# Residue Changes in a Minibinder Against the Cobalamin Biosynthesis Protein CbiX

The binder covers a mostly helical face of its target, the cobalamin biosynthesis protein CbiX from Planctomycetia. This surface is polar and charged, with serines, arginines and glutamates set around a few small alanines, and it is edged by loops and a short stretch of strand. CbiX proteins are known for inserting cobalt during cobalamin (vitamin B12) synthesis. The structures and effects below were all computed, by predicting each complex and judging its interface; none was measured.

Target sequence, possibly one domain of the protein: MSGSMYKPTVIQGTAPSAQQAPTSIGIVIIDHGSRREESNALFSEMVSRFRANSEFTIVEEAHMEIATPDLQTAMRSCVEQGATTVIIHPYFLAPGRHVSEDIPKIAKEAAADFPQLNCIVTAPIADHPLMFRVMDDRVTEAISHSTSEAE

Starting minibinder, 92 residues: MKLLEELVEAFKNNDDKKAKKKAKELIKQLLKEGKFDLASFTSKALRFEVNGVVIVVEPKLTSNGEKRFILALADKETMEDKVFVFPLEEVQ

The two are predicted to dock like this:
Amino acid sequence: MSGSMYKPTVIQGTAPSAQQAPTSIGIVIIDHGSRREESNALFSEMVSRFRANSEFTIVEEAHMEIATPDLQTAMRSCVEQGATTVIIHPYFLAPGRHVSEDIPKIAKEAAADFPQLNCIVTAPIADHPLMFRVMDDRVTEAISHSTSEAE
Amino acid sequence: MKLLEELVEAFKNNDDKKAKKKAKELIKQLLKEGKFDLASFTSKALRFEVNGVVIVVEPKLTSNGEKRFILALADKETMEDKVFVFPLEEVQ
């Protein structure tokens, strides 16, 4: 299948340049949302860890449905913090129709309330070659851990 | 500033108990300084950087209405990180 399915999509306005200051860029990390609040809490923690590890200072979580905040609320928060561009990153391991259809549609609807805002949806987290290195590292960790404990 | 340095030192030493205690103290201090809007609970995250460690303190209102704070630390050099979560009741 083509990698073009997962290329960044400009929803509104123009893509940011490499020279745009990170302080004017809002990042929204979006998942499906869960009826299990424990799952949403772990997602919130992951987003906070991303913020601490990132040069981008405007970072918000969002959920497609069920949990708060929704995308529009997260986008509004980014704008209130001074973002002129919002980049939406789908946090999906099995992206399918949610990434190809639903998130772009929801993003377009939310961005309409902010007509001066540039809005982009990235490829999902799962569609990145580094994922396989992460998987290898986890497997290697388990092998190394078992060897250390055998001693 | 001293509190931030103590928190970072505990984090770098992998002293989770002390780091959690200092994180709670930091949030209490920030609340006393009026850094967060407790009525709306929608204040933006605060970011600090001390000795190569980024600290982020974020108020979070959960979907079921619980008010809490998330404090995350990340060492820019080692890539190690840690997160602590406190219900609002624990830091008032």
């Amino acid at each position: 299948m083509s990698g073009s399915m997962y290329k960044p999509t400009v929803i509104q306005g123009t893509a940011p340049s490499a020279q745009q200051a990170p302080t004017s860029i809002g990042i929204v990390i979006i998942d499906h949302g869960s009826r299990r609040e424990e799952s949403n809490a772990l997602f919130s923690e992951m987003v906070s860890r991303f913020r601490a590890n990132s040069e981008f200072t405007i970072v918000e979580e969002a959920h497609m449905e069920i949990a708060t905040p929704d995308l529009q609320t997260a986008m509004r928060s980014c704008v209130e913090q001074g973002a002129t561009t919002v980049i939406i990153h789908p946090y999906f391991l099995a992206p399918g129709r949610h990434v190809s259809e639903d998130i772009p549609k929801i993003a377009k609807e939310a961005a309409a309330d902010f007509p001066q805002l540039n809005c982009i949806v990235t490829a999902p987290i799962a569609d990145h070659p580094l994922m396989f290195r992460v998987m290898d590292d986890r497997v290697t960790e388990a092998i190394s851990h078992s060897t250390s404990e055998a001693e | 500033m001293k509190l931030l340095e103590e928190l970072v030192e505990a984090f770098k030493n992998n002293d989770d108990k002390k780091a959690k205690k200092k994180a709670k103290e930091l949030i209490k201090q920030l609340l006393k300084e009026g850094k967060f809007d407790l009525a709306s609970f929608t204040s933006k995250a605060l970011r600090f950087e001390v000795n190569g460690v980024v600290i982020v303190v974020e108020p979070k209102l959960t979907s079921n209405g619980e008010k809490r704070f998330i404090l995350a630390l990340a060492d820019k050099e080692t890539m190690e990180d840690k997160v602590f979560v406190f219900p609002l009741e624990e830091v008032q």

In the starting model, the binder met the target mainly through a β-sheet and its adjoining loops. Binder Arg47 hydrogen-bonded to the backbone of target Arg51 and Ser54. Binder Glu58 and Asp81 formed salt bridges with target Arg51 and Arg49, and binder Lys60 formed one with target Glu61. Binder Ser63 hydrogen-bonded to target Thr68. Between these polar contacts, binder Val54, Val56, Ile70, Ala72, Ala74, Val83 and Val85 lay against the helical surface.

## 1. p.Arg47Asn

Arg47, on the binder's first strand, used its side chain to hydrogen-bond to the backbone of target Arg51 and Ser54. The change put a shorter, uncharged side chain there. It was predicted to be severely damaging, and the working design stayed as it was. The model gave no dependable placement for the variant, so its contacts could not be read. Asparagine is probably too short to replace arginine's reach.

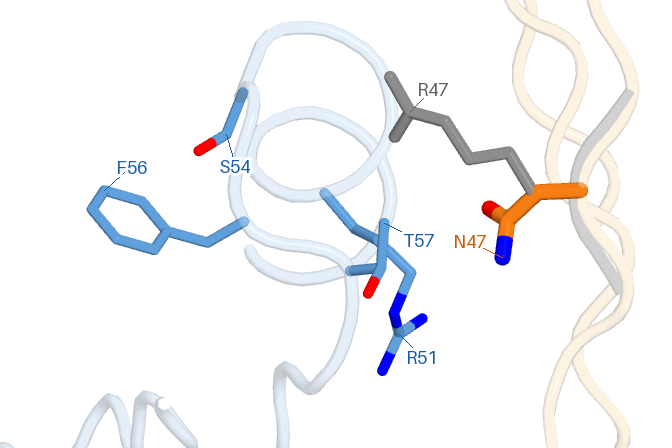
Close-up of p.Arg47Asn laid onto the earlier design's pose, with the old side chain in gray, the new one in orange and target residues Arg51, Ser54, Phe56 and Thr57 in blue. These views use one predicted model apiece and draw its polar contacts as dashes; the discussion ignores those that don't recur across predictions.

## 2. p.Val56Pro/p.Ala74Leu/p.Asp81Ala

These changes fell on three neighboring strands. Val56 touched target Arg51 and Ala52, Ala74 lay against Ala52 and Asn53, and Asp81 paired with Arg49 and hydrogen-bonded to Asn53. Together they were expected to hurt binding greatly, and none was kept. No trustworthy interface was predicted. Losing the charge of Asp81 may have contributed, but the three effects cannot be separated.

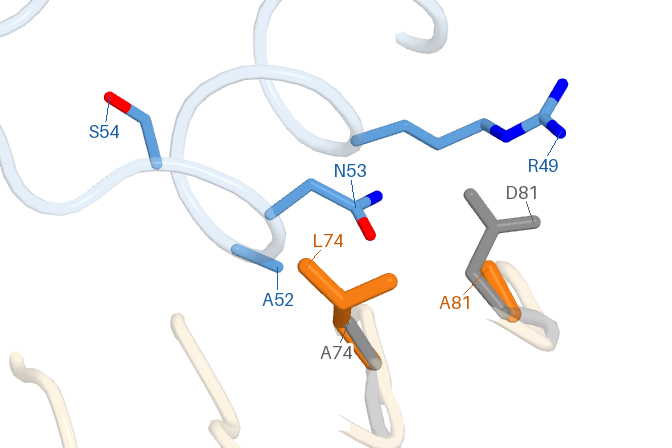
Close-up of p.Ala74Leu and p.Asp81Ala laid onto the earlier design's pose, with target residues Arg49, Ala52, Asn53 and Ser54.

## 3. p.Val83Ser

Val83, on the fourth strand, rested against target Glu45 and Arg49. Serine is smaller and polar. The change was predicted to be tolerated, with essentially no net effect, and the working design was retained. Ser83 kept both neighbors and added a hydrogen bond to Glu45, while binder Ile70 gained contact with Glu45 and binder Ala72 with Arg49. The new polar contact may have offset the loss of valine's greasy surface.

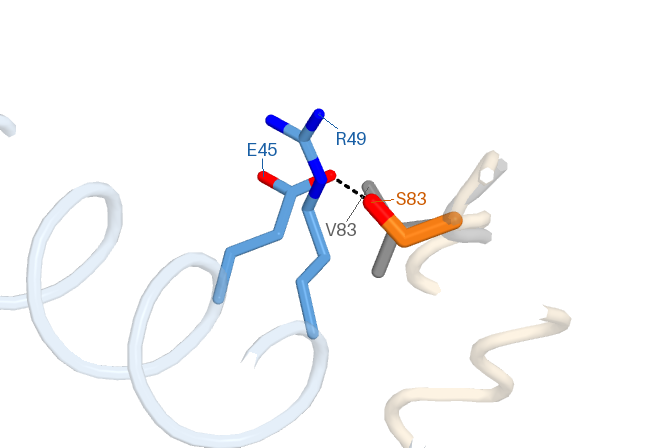
Close-up of p.Val83Ser, with target residues Glu45 and Arg49.

## 4. p.Ala74Met

Ala74, on the third strand, sat against target Ala52 and Asn53. Methionine extended this small side chain considerably. The predicted effect was strongly negative, so alanine stayed. Met74 still touched both target residues, but binder Val83 lost its contact with Glu45. The added bulk may have disturbed the fit nearby, although the contacts alone do not account for so large a drop.

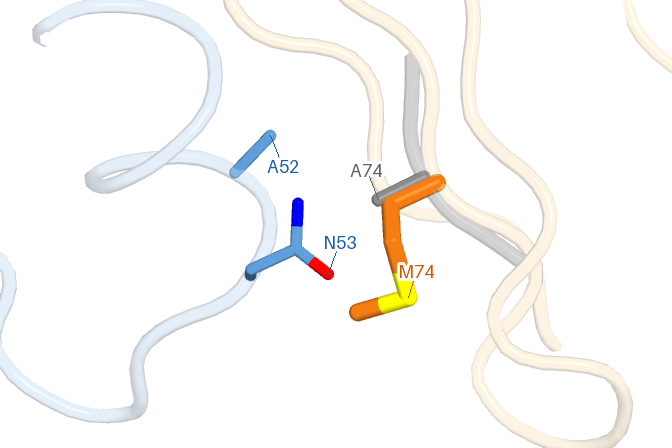
Close-up of p.Ala74Met, with target residues Ala52 and Asn53.

## 5. p.Val56Asp

Val56, on the second strand, made nonpolar contact with target Arg51 and Ala52. The change replaced it with a negatively charged residue. Predicted binding was stronger, and p.Val56Asp was carried into the working design. Direct contact with Arg51 and Ala52 actually became faint in this model, so new packing does not explain the gain. A likely reason is that a negative charge suits the neighborhood of positively charged Arg51.

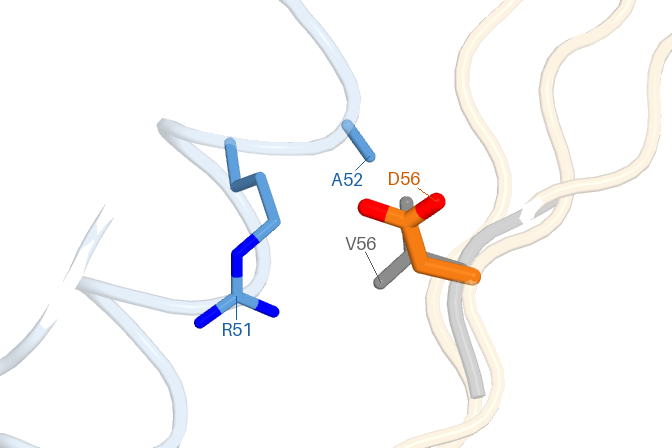
Close-up of p.Val56Asp, with target residues Arg51 and Ala52.

## 6. p.Ala45Val/p.Asn64Ala/p.Ile70Val

In the working design, loop residue Ala45 touched target Arg51, loop residue Asn64 touched Glu37, and Ile70 on the third strand lay against Ser44. The combined changes were expected to hurt, and the working design was left unaltered. Val45 kept its contact with Arg51, but Ala64 had no steady partner and Val70 made only slight contact, with Ser48. Elsewhere, binder Lys44 lost target Gln81, while Asp81 gained contact with Arg49. The shorter side chains at 64 and 70 may have left the surface less well covered, though their shares cannot be separated.

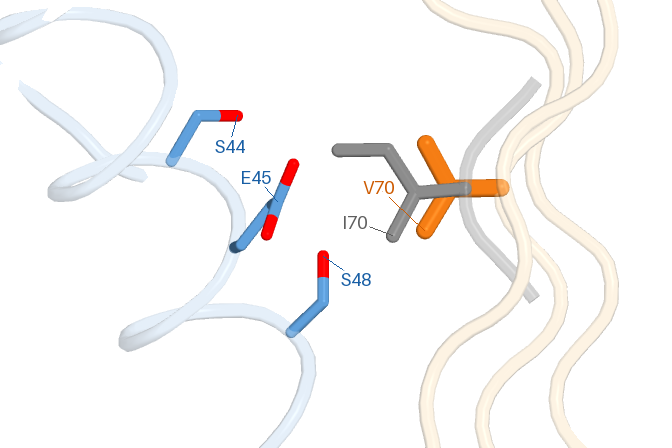
Close-up of p.Ile70Val, with target residues Ser44, Glu45 and Ser48.

## 7. p.Asn64Tyr

Asn64, in a binder loop, rested against target Glu37. Tyrosine brought a large aromatic ring with a polar end. The change was predicted to be highly damaging, and asparagine remained. Tyr64 kept contact with Glu37 and even hydrogen-bonded to the backbone of target Arg35. The contacts therefore do not explain the loss; the ring's size may simply be a poor match for this spot.

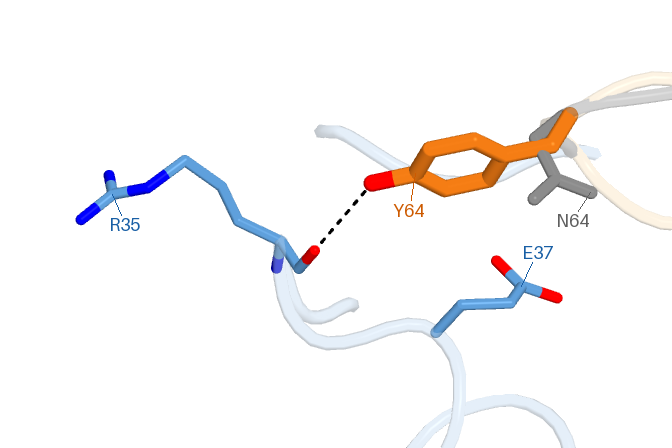
Close-up of p.Asn64Tyr, with target residues Arg35 and Glu37.

## 8. p.Ser63Phe

Ser63, in the same loop, hydrogen-bonded to both the side chain and the backbone of target Thr68 and also touched Ala67. Phenylalanine was much larger and nonpolar. Predicted binding was far weaker, and the change was dropped. Phe63 lay against target Glu37, Ile66 and Ala67, and its backbone hydrogen-bonded to Glu37, but the bonds to Thr68 were gone. A phenylalanine side chain cannot make such bonds, which probably mattered here.

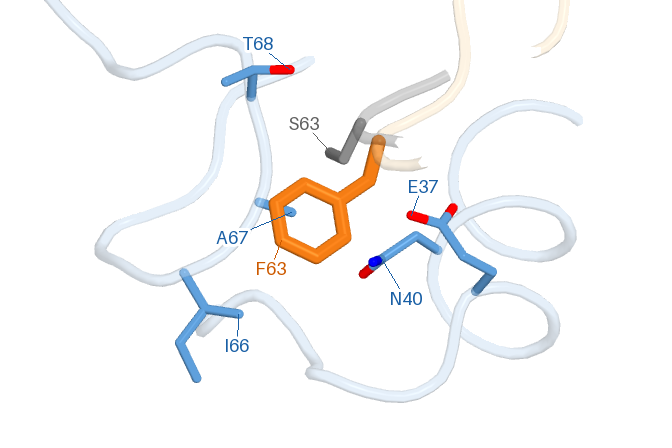
Close-up of p.Ser63Phe, with target residues Glu37, Asn40, Ile66, Ala67 and Thr68.

## 9. p.Arg47His

Arg47 still hydrogen-bonded to the backbone of target Arg51 and Ser54, and in the working design it also touched Thr57. Histidine can form hydrogen bonds but is shorter. The predicted effect was again strongly negative, and arginine was kept. The variant's placement was too uncertain for its contacts to be interpreted. As with asparagine, insufficient reach is a plausible cause.

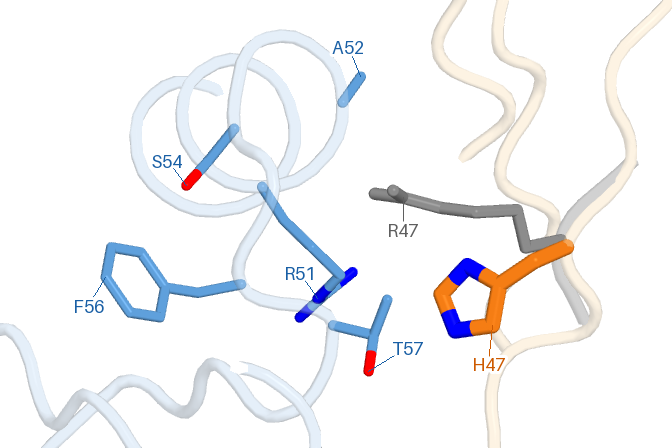
Close-up of p.Arg47His laid onto the earlier design's pose, with target residues Arg51, Ala52, Ser54, Phe56 and Thr57.

## 10. p.Ala74His

Ala74 remained against target Ala52 and Asn53. This change introduced a larger, polar ring. It was predicted to be severely damaging and was not adopted. His74 touched the same residues and added a hydrogen bond to Asn53, yet this did not rescue the design. Like methionine, histidine is much bulkier than alanine, so size is the likelier problem.

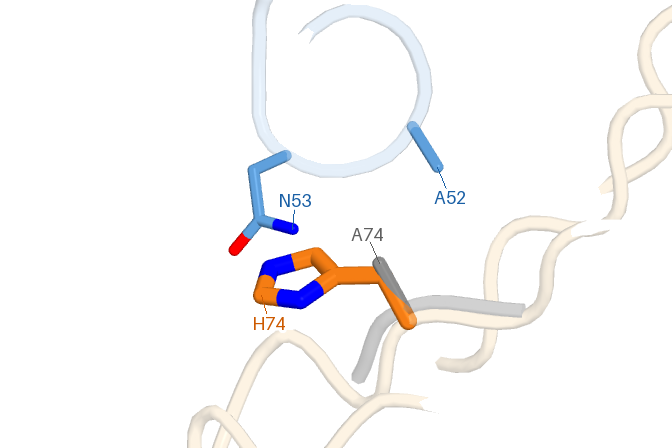
Close-up of p.Ala74His, with target residues Ala52 and Asn53.

## 11. p.Ala45Asp/p.Glu58Gly/p.Val83Ile

Ala45 touched target Arg51. Glu58, on the second strand, formed a salt bridge with Arg51 and a hydrogen bond to Ser48, and Val83 rested against Arg49. The set was expected to hurt binding greatly and was set aside. Asp45 formed its own salt bridge with Arg51, and Ile83 touched Glu45 and Arg49, but Gly58 reached nothing steadily. Binder Ile70 and Ala72 also lost their contacts with Ser44 and Ser48. Glycine's lack of a side chain may have been costly, but the individual effects were not isolated.

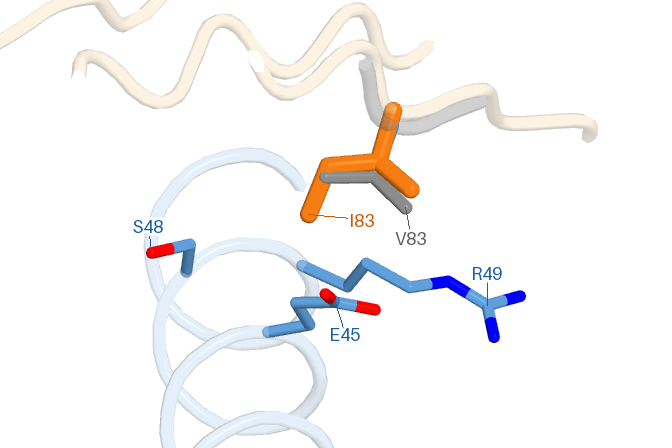
Close-up of p.Val83Ile, with target residues Glu45, Ser48 and Arg49.

## 12. p.Glu58Trp/p.Ala72Gln/p.Val83Asp

Glu58 was bonded to target Ser48 and Arg51, Ala72 on the third strand lay against Ser48, and Val83 touched Arg49. Predicted binding fell sharply with all three replaced, and the working design stood. The model could not settle on a pose, so no new contacts can be claimed. Tryptophan and glutamine both add bulk, which may fit poorly against this surface, but the blame cannot be divided.

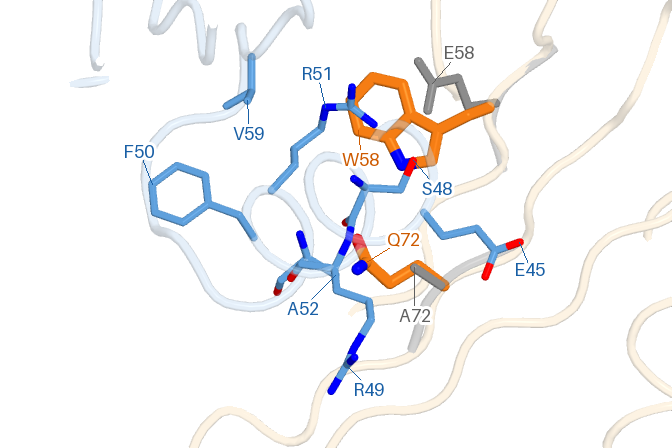
Close-up of p.Glu58Trp and p.Ala72Gln laid onto the earlier design's pose, with target residues Glu45, Ser48, Arg49, Phe50, Arg51, Ala52 and Val59.

## 13. p.Ala45Pro/p.Glu58Thr/p.Asp81Ser

Ala45 touched target Arg51, Glu58 was bonded to Ser48 and Arg51, and Asp81 paired with Arg49 and hydrogen-bonded to Asn53. As a group, the changes were predicted to be tolerated, leaving binding about level; they were not carried forward. Pro45 kept its contact, Thr58 hydrogen-bonded to Arg51, and Ser81 hydrogen-bonded to Arg49. Small polar side chains may therefore partly stand in for the lost salt bridges.

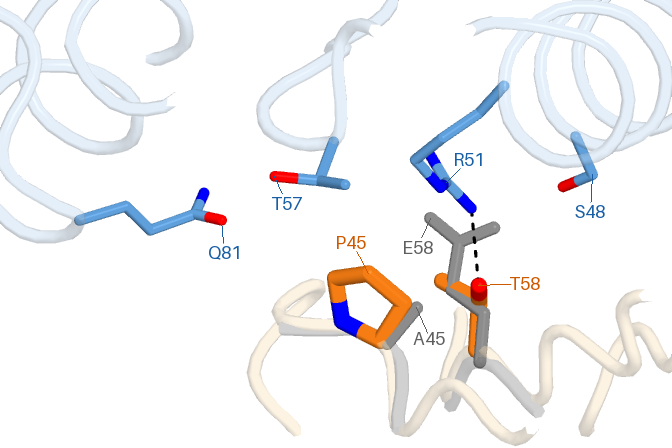
Close-up of p.Ala45Pro and p.Glu58Thr, with target residues Ser48, Arg51, Thr57 and Gln81.

## 14. p.Ala45Leu/p.Arg47His/p.Ala72Glu

Ala45 lay against target Arg51, Arg47 held the backbone of Arg51 and Ser54 while touching Thr57, and Ala72 rested against Ser48. The combination was predicted to be severely damaging and was rejected. No reliable interface emerged. p.Arg47His had already been strongly unfavorable alone, so it probably contributed; the other two remain unresolved.

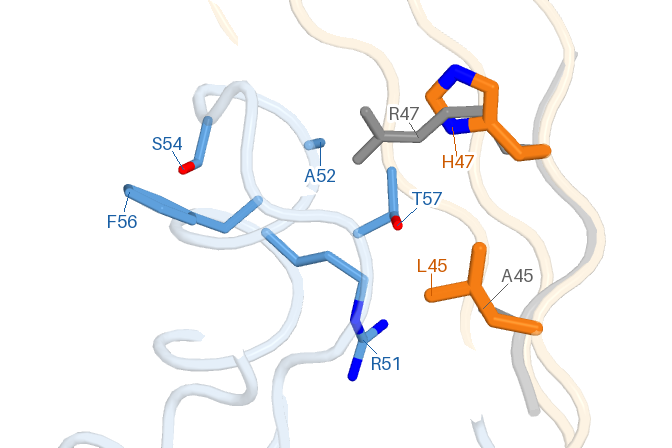
Close-up of p.Ala45Leu and p.Arg47His laid onto the earlier design's pose, with target residues Arg51, Ala52, Ser54, Phe56 and Thr57.

## 15. p.Asp56Glu/p.Lys60Gln/p.Ile70Phe

Asp56 sat near target Arg51 and Ala52 with only faint contact, Lys60 on the same strand formed a salt bridge with Glu61, and Ile70 lay against Ser44. Together the changes had a strongly negative predicted effect, and the working design was unchanged. The binder's position was again unclear. Glutamine could not preserve the charge pairing with Glu61, one possible cause among several.

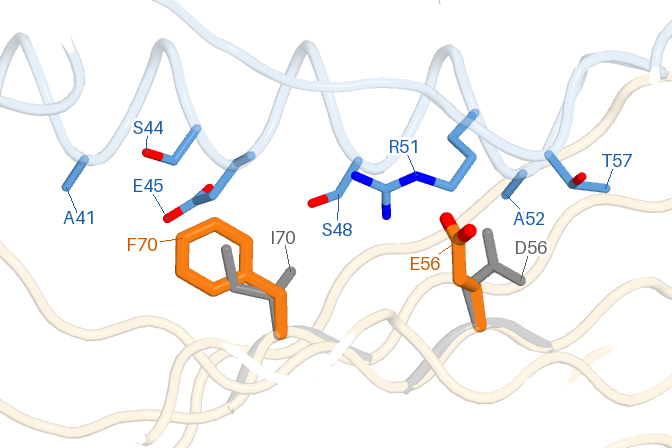
Close-up of p.Asp56Glu and p.Ile70Phe laid onto the earlier design's pose, with target residues Ala41, Ser44, Glu45, Ser48, Arg51, Ala52 and Thr57.

## 16. p.Ile70Val/p.Ala74Tyr/p.Asp81Asn

Ile70 touched target Ser44, Ala74 touched Ala52 and Asn53, and Asp81 was bonded to Arg49 and Asn53. This set was expected to hurt severely and went no further. The prediction offered no pose worth reading. Tyrosine's bulk at position 74 is a reasonable suspect, given the earlier single changes there, but the other two changes may also have weighed on the result.

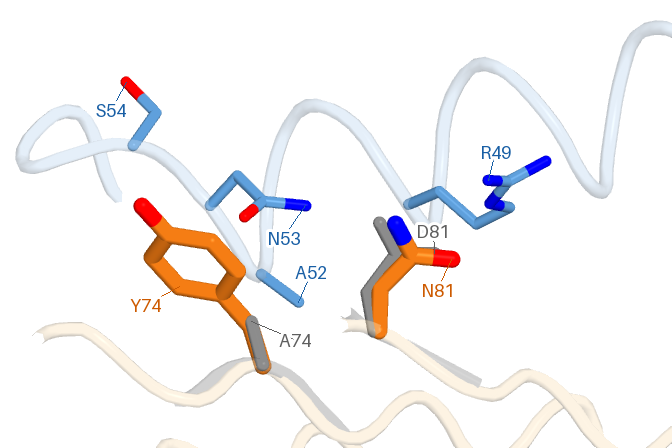
Close-up of p.Ala74Tyr and p.Asp81Asn laid onto the earlier design's pose, with target residues Arg49, Ala52, Asn53 and Ser54.

## 17. p.Asp56Met/p.Ile70Met/p.Ala74Lys

Asp56 lay near target Arg51 and Ala52, Ile70 against Ser44, and Ala74 against Ala52 and Asn53. Predicted binding was much weaker after the changes, and all three were discarded. Contacts could not be assigned with confidence. The long lysine at position 74 and the lost negative charge at 56 are both plausible contributors.

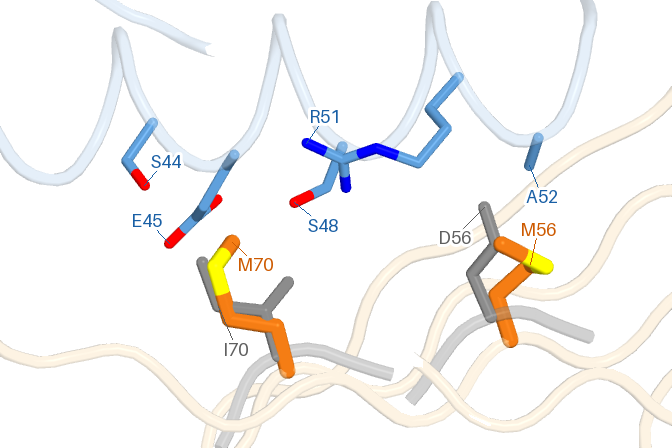
Close-up of p.Asp56Met and p.Ile70Met, with target residues Ser44, Glu45, Ser48, Arg51 and Ala52.

## 18. p.Ile55Val/p.Glu58Thr/p.Val83Ala

Ile55, on the second strand, had no steady target contact. Glu58 was bonded to target Ser48 and Arg51, and Val83 touched Arg49. Together the changes were predicted to be advantageous, and all three entered the working design. Val55 still touched nothing steadily, Thr58 hydrogen-bonded to Arg51, and Ala83 lay against Glu45 and Arg49. Binder Ser43 gained a hydrogen bond to target Glu60, and Ile70 gained contact with Glu45 and Ser48. Smaller side chains at 58 and 83 may have allowed a closer fit, but no single change can be credited.

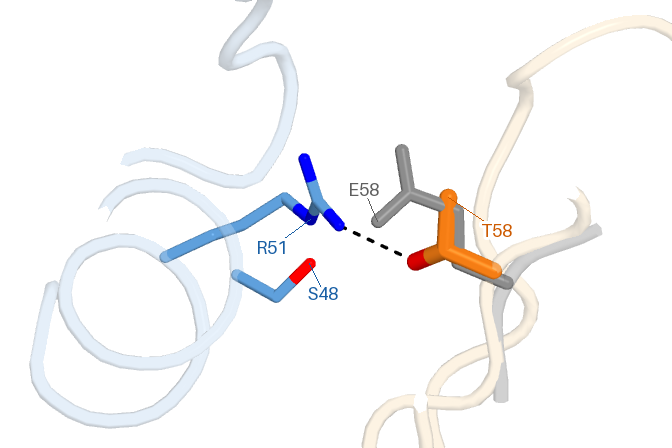
Close-up of p.Glu58Thr, with target residues Ser48 and Arg51.

## The resulting design

The best design overall was the one reached at step 18. It differed from the start by p.Ile55Val, p.Val56Asp, p.Glu58Thr and p.Val83Ala, and its predicted binding was stronger. The model placed it confidently, with Asp56 now in a salt bridge with target Arg51.

Final design: MKLLEELVEAFKNNDDKKAKKKAKELIKQLLKEGKFDLASFTSKALRFEVNGVVVDVTPKLTSNGEKRFILALADKETMEDKAFVFPLEEVQ

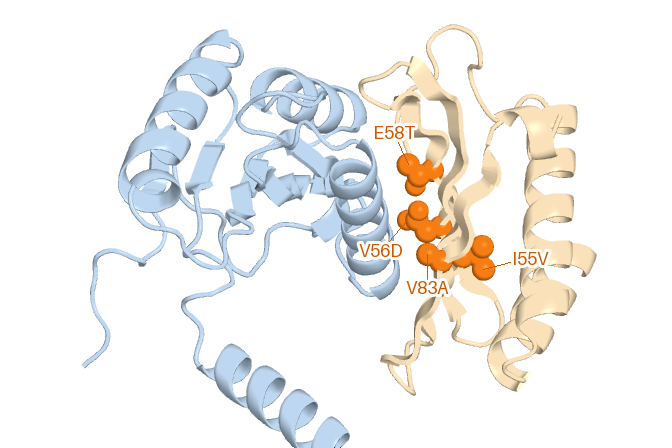
The whole final complex, with the target in pale blue, the binder in pale orange and the side chains that differ from the start as orange spheres.

## What this target wants from a binder

The predictions favored a polar framework with small side chains between its anchors. The clearest requirement was arginine at binder position 47, where its long side chain held the backbone of target Arg51 and Ser54; asparagine and histidine each failed badly alone. Serine at 63 was also favored for its hydrogen bonds to Thr68, since phenylalanine there was strongly unfavorable.

Position 74 called for alanine. Methionine and histidine kept its contacts yet were heavily penalized, and leucine, tyrosine and lysine appeared only in sets that failed. Asparagine at 64 was preferred to tyrosine, while alanine there was tested only in a weaker combination.

Around target Arg51, aspartate at 56 helped by itself, though proline, glutamate and methionine were tried only in failing sets. Threonine at 58 appeared in one neutral and one favorable set, so the original salt bridge seemed dispensable. Glycine and tryptophan there belonged to failing sets. At 83, small residues did well: serine was neutral alone, and alanine was part of a favorable set, whereas isoleucine and aspartate came in poor ones.

Other preferences are less certain. Aspartate at 81 matched target Arg49 and Asn53, but serine was tolerated within a set. Isoleucine at 70, alanine at 72 and lysine at 60 remained the safer choices, because every set that replaced them scored worse, though none was tested alone. Position 45 gave no clear rule.

Overall, the predictions favor keeping the arginine and serine anchors, placing negative charge near the target's arginines, and avoiding bulk where alanine meets the helical surface. An added contact was no guarantee of a better design: tyrosine at 64 and histidine at 74 each gained a hydrogen bond and still fared far worse.